Designing a minibinder against a putative bacterial tRNA methyltransferase

A protein surface that mixes hydrophobic side chains, exposed backbone and charged groups poses an awkward chemical problem. A binder has to cover the greasy parts while giving each polar group it buries a substitute for the water it displaces. Here that surface consists of loops and helices on a putative bacterial tRNA (cytidine(34)-2'-O)-methyltransferase, and the binder is a helical protein of 74 residues. All the structures and binding effects that follow come from computation, not experiment.

The target sequence is MDTVSAPELHIVLVNPLIPQNTGNIARLSAATQATLHLVHPLGFEITESRVKRAGLDYWPWVKLQDHDSFEEFETWKAARHPDAPIYFLSKKAAHTYTDVAYQPGSFLVFGQETKGLPDAILEKYSAQTLRIPMFCENVRSLNLSNSVAIVVYEAIRQLGGE

The starting binder is PDDDDEDDALVYKPLSPDDQEAVVRYYAQDYLAQLPGPPGPSNPIFKRFKKAVKKAGIRLTNAELLAAVEEVLQ

Computed backbone of the complex, before any changes:
Amino acid sequence: MDTVSAPELHIVLVNPLIPQNTGNIARLSAATQATLHLVHPLGFEITESRVKRAGLDYWPWVKLQDHDSFEEFETWKAARHPDAPIYFLSKKAAHTYTDVAYQPGSFLVFGQETKGLPDAILEKYSAQTLRIPMFCENVRSLNLSNSVAIVVYEAIRQLGGE
Amino acid sequence: PDDDDEDDALVYKPLSPDDQEAVVRYYAQDYLAQLPGPPGPSNPIFKRFKKAVKKAGIRLTNAELLAAVEEVLQ
């Protein structure tokens, strides 16, 4: 496969706790060539020795960036990508993830599996929040890795990745 | 046996009490998503829930795990 023109996208996980979800998202990030940002603290560790022992064939193609806090991520983005759009996934958002016109270099921010994004972040960025519609009251949330896949592939679809 | 090889790459750190509560809630929600209503402790789905919580370094009794499930049902 020779897909060198994949759209530039950034996946940001704020304080993820469940190792399997981040592992699934890392594979997705490698497949889409999106940059994966992990905003500490995390509920788990990733070491090169454990990645090698587990035999994760895709790991060399994961573009990984660690940030010590959300504030450090904000500083980093402002310095490196000042004009890149940024969107925050929240069940409480007024707009759906399909309501925006994604641009190359967009940042897509997701919160912790159970608690979501901290209220302070959602308040600061209230105009940039998006939701994934759900149609059954008995299903309270989507798995984090599914949420990431849905939004990333909508962005890819819009940007001509089809 | 259910510890898939790929899970060994990302391993839980010791979790704070608040993070432990969030992890238990996550797996309780996952358990309920597989079946309507909670089955009893002998059910394989419940045993998988308990094993996932234990893998996170959290030691809870069956009664405590069922209480967490009931909180999610609220």

In the starting model, the binder's first helix lies against the target's Gln20, Arg27, Val51 and Leu56. The loop after it runs alongside target residues 42 to 46, and the second helix covers the target's Leu17 and Ile18 and reaches Thr114. Each candidate is made from the working design, meaning the best so far, and compared with it.

The first candidate is p.Ala9Thr, in the first helix, where the alanine rests against the target's Val51 and Leu56. It leaves a weaker predicted binder. Threonine only grazes the target, and the salt bridge from binder Glu6 to target Arg27 disappears. A polar, beta-branched side chain probably sits poorly on this hydrophobic spot and shifts the helix.

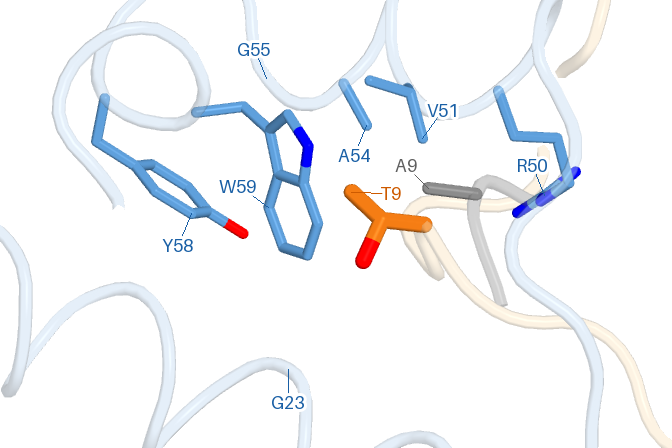
The p.Ala9Thr site near target Val51, Ala54 and Trp59, with the old side chain gray, the new one orange and target residues blue. The close-ups each come from a single predicted structure, whose polar contacts are dashed; the description keeps to bonds found in a majority of the models.

Next door, p.Leu10Ala changes a loop residue that nestles among the target's Pro19, Thr22, Phe44 and Ile46. The model expects binding to fall. No reliable bound structure emerges, but a methyl group can hardly fill the space of a leucine, so the likely cost is lost hydrophobic burial.

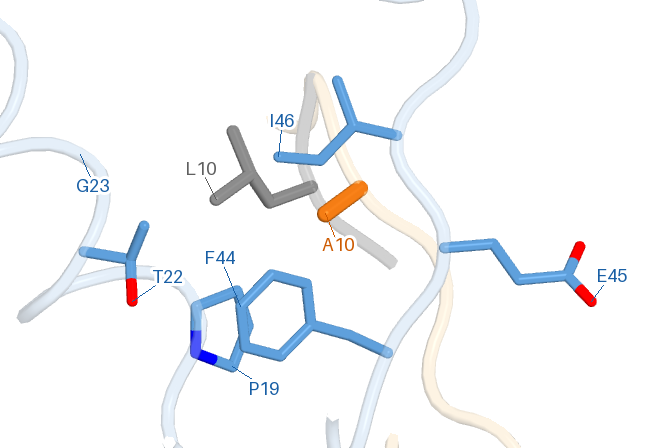
The p.Leu10Ala site among target Pro19, Thr22, Phe44 and Ile46.

In p.Lys13Thr + p.Ala22Leu + p.Gln29Leu + p.Val72Leu, two of the original residues are well engaged. Lys13 hydrogen-bonds to the backbone of target Leu42 and Gly43 and lies along Phe44 and Glu45, while Ala22 has a backbone hydrogen bond to target Thr114. Gln29 has no lasting contact, and Val72 just brushes target Arg140. This variant is predicted to bind more weakly than the working design. The model cannot place it with confidence; positions 13 and 22 are the natural suspects, though their effects cannot be separated.

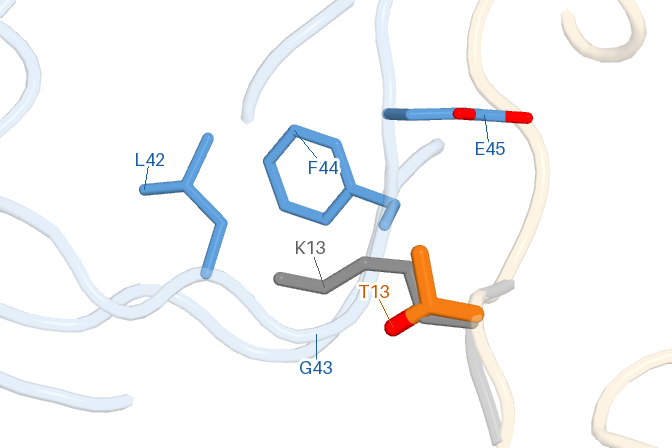
The p.Lys13Thr site beside target Leu42, Gly43, Phe44 and Glu45.

The pair p.Tyr26Ala + p.Gln29Asn lies in the second helix. Tyr26 leans on the target's Ile18 and Glu113 and hydrogen-bonds to its Asn21 and Asn143, whereas Gln29 has no regular partner. The pair leaves a stronger predicted binder, which becomes the working design. Ala26 still touches target Glu113 and gains a backbone hydrogen bond to Thr114, and Asn29 hydrogen-bonds to target Ser141. Binder Tyr12 now reaches target Ile18, and binder Ala22 settles against target Thr114 and Lys115. Removing the ring may let the helix sit closer, but either mutation could be responsible.

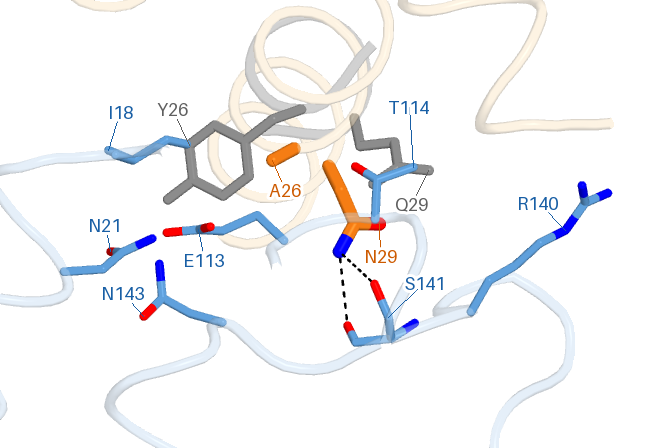
The p.Tyr26Ala + p.Gln29Asn sites with target Ile18, Glu113, Thr114, Ser141 and Asn143.

Then comes p.Ala9Met + p.Val11Leu + p.Lys13Arg + p.Asp19Glu. Ala9 sits on target Val51 and Leu56, Val11 pairs its backbone with target Glu45 and touches Arg50, Lys13 follows the target's 42 to 45 loop, and Asp19 meets target Leu17. Here the model expects binding to drop. Leu11 and Glu19 preserve the old contacts, but Met9 leaves its patch, Arg13 keeps the hydrogen bonds while losing contact with target Phe44 and Glu45, and binder Leu10 slips off target Thr22. Several individually modest changes seem to loosen the fit together.

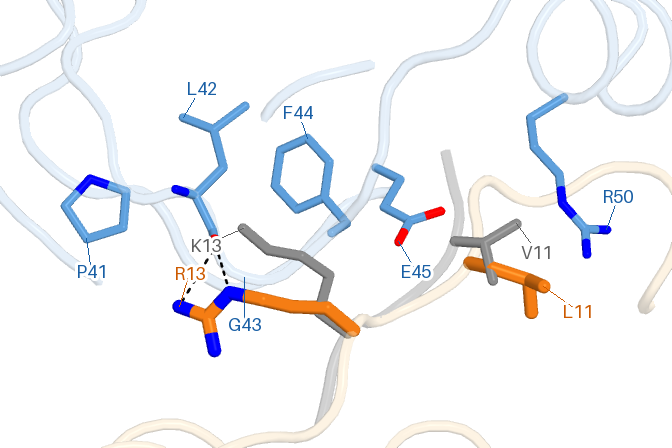
The p.Lys13Arg and p.Val11Leu sites along target Leu42 to Glu45 and Arg50.

The mutation p.Ala22Val tests alone the alanine that hydrogen-bonds to target Thr114 and lies against it and Lys115. The variant is expected to show weaker binding than the working design. Valine touches target Leu17 and Lys115 but loses Thr114 altogether, which suggests that extra bulk holds the helix too far away for the backbone hydrogen bond.

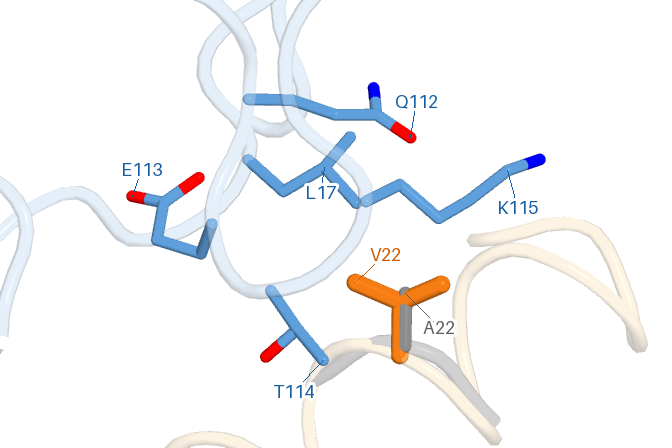
The p.Ala22Val site between target Leu17, Thr114 and Lys115.

Back in the first helix, p.Glu6Gln neutralizes the side chain that forms a salt bridge with target Arg27. It leaves, by prediction, an about equally good binder, and the working design stays. Glutamine finds no consistent partner, so the bridge apparently contributes little, as is common for ion pairs that must compete with water.

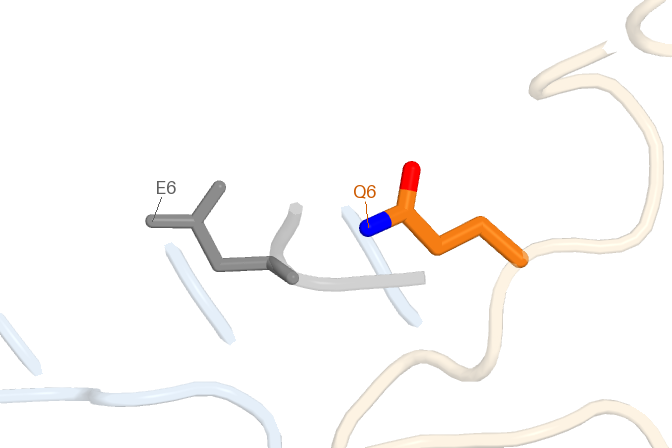
The p.Glu6Gln site, with the old binder overlaid on the new pose and no target residue near enough to draw.

The candidate p.Ala9Tyr + p.Asp18Phe + p.Ala22Leu + p.Glu71Ala replaces the alanines facing target Val51 and Thr114, along with Asp18 and Glu71, which only skim target Lys115 and Arg140 respectively. The model expects binding to fall. Tyr9 spreads across target Arg50, Val51, Leu56 and Trp59 and hydrogen-bonds to Tyr58, Phe18 lies on target Lys115, and Ala71 touches nothing consistently. Leu22, however, loses target Thr114 just as valine does. That loss may outweigh the added contacts, and the tyrosine cannot be judged separately.

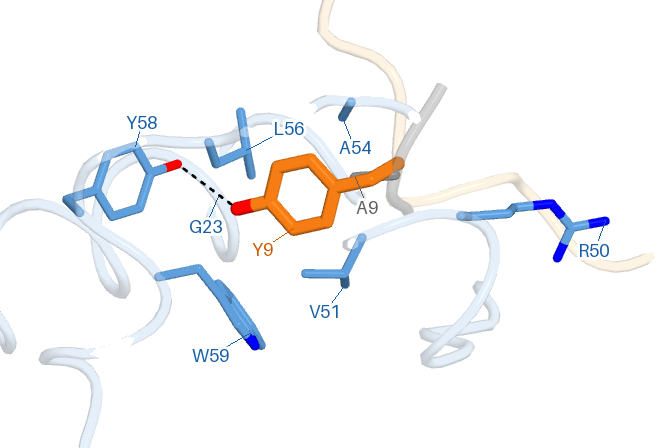
The p.Ala9Tyr site with target Arg50, Val51, Leu56, Tyr58 and Trp59.

With p.Val23Asp + p.Arg25Ile we return to the second helix. Val23 covers target Leu17 and Ile18, and Arg25 rests on target Thr114, close to the like charge of Arg140. This variant is predicted to bind far more weakly than the working design. It has no dependable pose. Pressing a carboxylate onto two aliphatic side chains would be costly, probably more than any relief of repulsion at position 25 could repay.

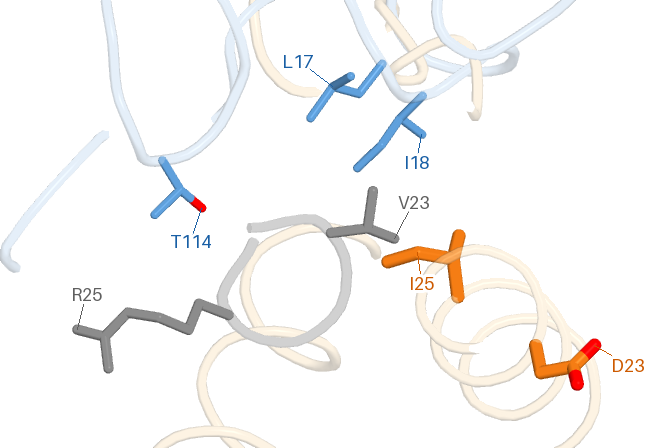
The p.Val23Asp + p.Arg25Ile sites, overlaid on the earlier pose, with target Leu17, Ile18 and Thr114.

The mutation p.Asp8Glu lengthens an acid that is only marginally in touch with target Arg50 and Ala54. It leaves the binder about as good in the model and is not kept. Glutamate makes the same glancing contacts, so the extra methylene seems to buy nothing in this setting.

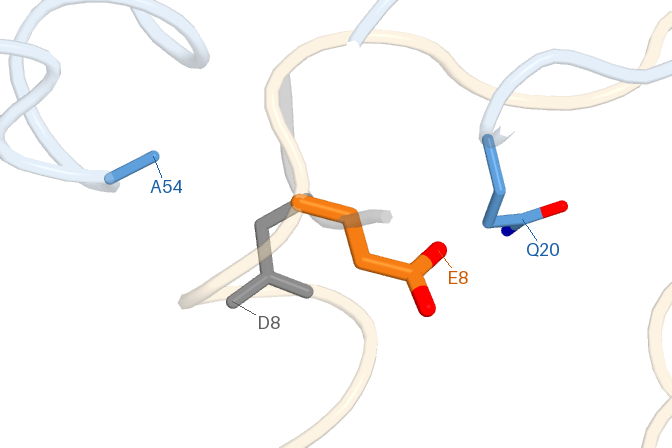
The p.Asp8Glu site near target Gln20 and Ala54.

In p.Ala26Leu, the residue replaced touches target Glu113 and bonds through the backbone to Thr114. The model expects binding to fall steeply and offers no trustworthy complex. Leucine probably crowds this close approach. The original tyrosine is larger still, but it makes hydrogen bonds of its own that leucine cannot.

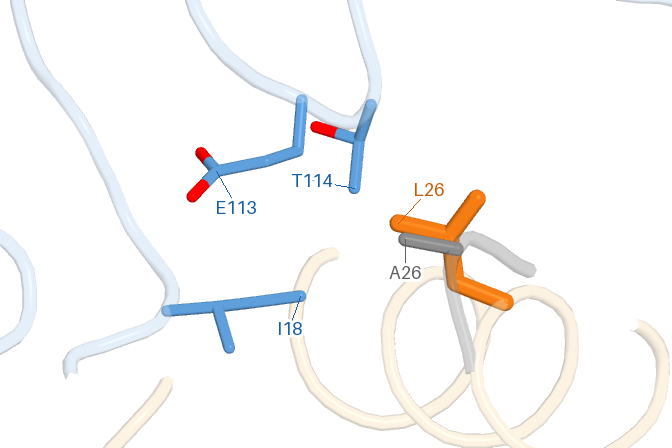
The p.Ala26Leu site with target Ile18, Glu113 and Thr114.

The pair p.Lys13Glu + p.Val23Ile alters the lysine lying along target Gly43 to Glu45 and the valine over target Leu17 and Ile18. The variant is expected to show much weaker binding than the working design. Its placement is uncertain, but the charge reversal would put an acid beside target Glu45, a plausible source of repulsion. The bulkier isoleucine may also contribute.

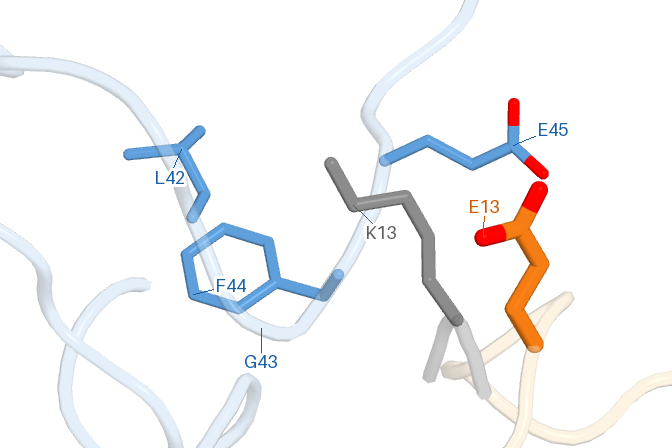
The p.Lys13Glu site, overlaid on the earlier pose, beside target Leu42 to Glu45.

The mutation p.Glu6Met swaps the partner of target Arg27 for a flexible hydrophobic chain. It leaves predicted binding about level, so the working design is unchanged. Methionine reaches target Gly23, Leu56 and Tyr58, and this packing perhaps only offsets the cost of ordering a long side chain and giving up the charge.

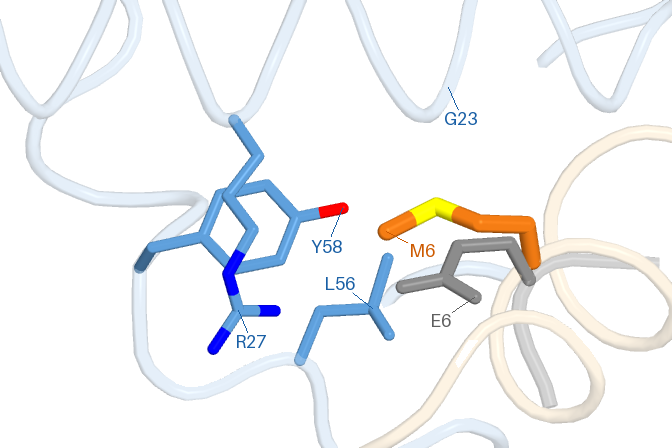
The p.Glu6Met site with target Gly23, Arg27, Leu56 and Tyr58.

In p.Leu15Phe + p.Asp18Asn, the loop leucine lies against target Gly43 and the aspartate is at the fringe of target Lys115. The model expects a large fall in binding. With no convincing pose to inspect, one can only infer that a rigid ring fits badly against the glycine backbone, or that the acid's charge matters.

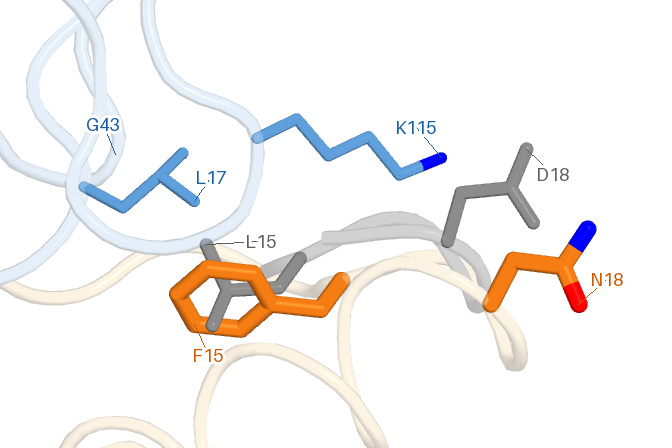
The p.Leu15Phe + p.Asp18Asn sites with target Leu17, Gly43 and Lys115.

The mutation p.Glu6Ile again replaces the glutamate paired with target Arg27. This variant is predicted to bind more strongly than the working design, and it takes over that role. Isoleucine packs against target Gln20 and Gly23, and binder Asp3 also comes to touch target Gln20. A glycine leaves a shallow hollow on a helix surface, which a compact, branched side chain may fill better than glutamate, glutamine or methionine.

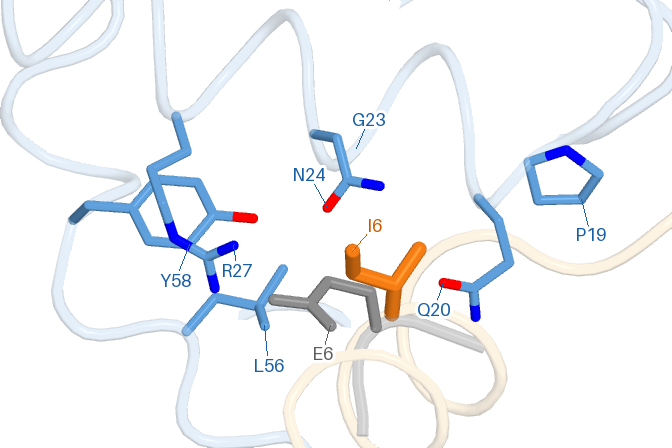
The p.Glu6Ile site with target Gln20, Gly23 and Arg27.

The candidate p.Val11Ala + p.Leu15Trp + p.Asp19Ser + p.Arg25His changes residues that contact, in order, the target's Glu45 and Arg50, Gly43, Leu17 and Thr114. It leaves a far weaker predicted binder, with no settled pose. Once more an aromatic ring at position 15 accompanies a large loss, but three other contacts change too, so the cause remains open.

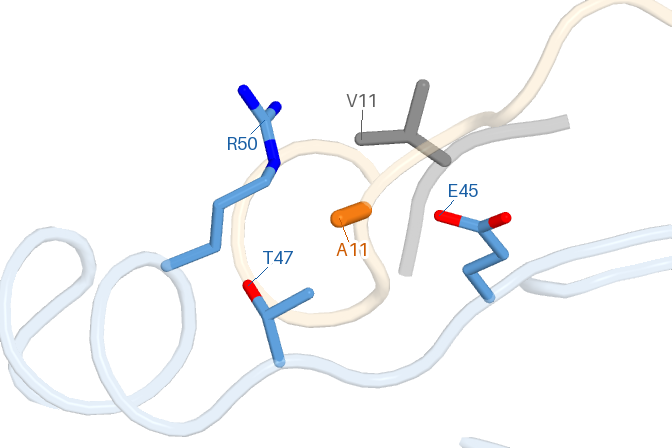
The p.Val11Ala site near target Glu45, Thr47 and Arg50.

In p.Asp8Glu + p.Ala26Ser + p.Asn29Gln + p.Leu32Phe, Asp8 starts at the edge of target Arg50 and Ala54, Ala26 contacts target Glu113 and Thr114, Asn29 hydrogen-bonds to target Ser141, and Leu32 has no stable contact. The model expects binding to rise, and all four are carried forward. Glu8 now forms a salt bridge with target Arg53 and rests on Ala54. Ser26 retains the backbone bond to target Thr114, the restored Gln29 gives up the Ser141 bonds, and Phe32 stays off the interface. Elsewhere, binder Asp19 pairs with target Lys115 and binder Tyr27 hydrogen-bonds to target Gln20, which binder Asp3 releases. The new polar contacts may explain the gain, but no single mutation earns the credit, particularly since p.Asp8Glu alone makes little difference in the earlier background.

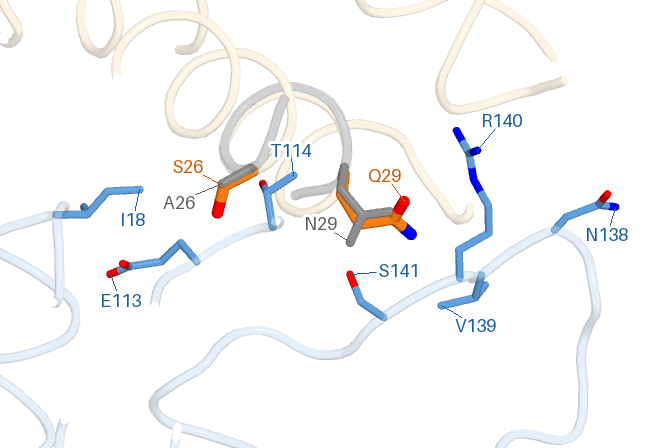
The p.Ala26Ser and p.Asn29Gln sites with target Glu113, Thr114, Arg140 and Ser141.

That candidate is the best overall, with a confidently modelled interface and far better predicted binding than the start. Its net changes are p.Glu6Ile + p.Asp8Glu + p.Tyr26Ser + p.Leu32Phe.

The final sequence is PDDDDIDEALVYKPLSPDDQEAVVRSYAQDYFAQLPGPPGPSNPIFKRFKKAVKKAGIRLTNAELLAAVEEVLQ

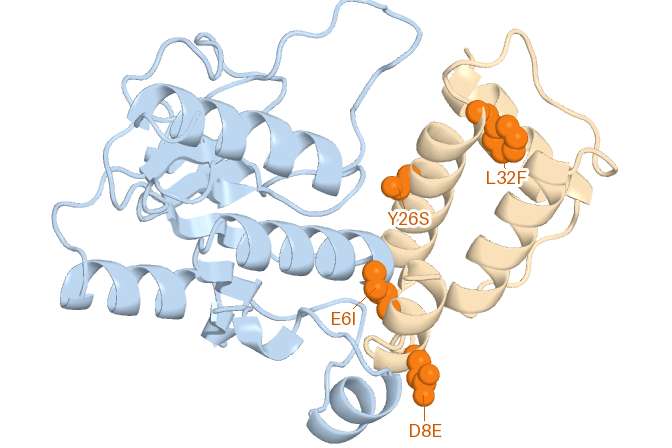
The final complex, with the target pale blue, the binder pale orange and the side chains that differ from the start as orange spheres.

For this target, the predictions favor close-fitting hydrophobic anchors and small residues where the backbones approach. The clearest evidence, from single mutations, is for binder Leu10 in the pocket by target Phe44 and Ile46, Ile6 over target Gly23, and alanine rather than threonine at position 9 by target Val51 and Leu56. Facing target Thr114, they favor alanine at binder position 22 and alanine or serine at 26, which preserve the backbone hydrogen bonds.

Combined mutations argue more tentatively for keeping binder Val11, Lys13 and Leu15 along the target's 42 to 45 loop, and Val23 over its Leu17 and Ile18. Acids at binder positions 8 and 19 suit the target's Arg53 and Lys115, though the salt bridge at position 6 appears dispensable. The changes to avoid, on these predictions, are shrinking Leu10 and adding hydrophobic bulk at 22 or 26, and probably also acids at 13 or 23 and aromatic rings at 15.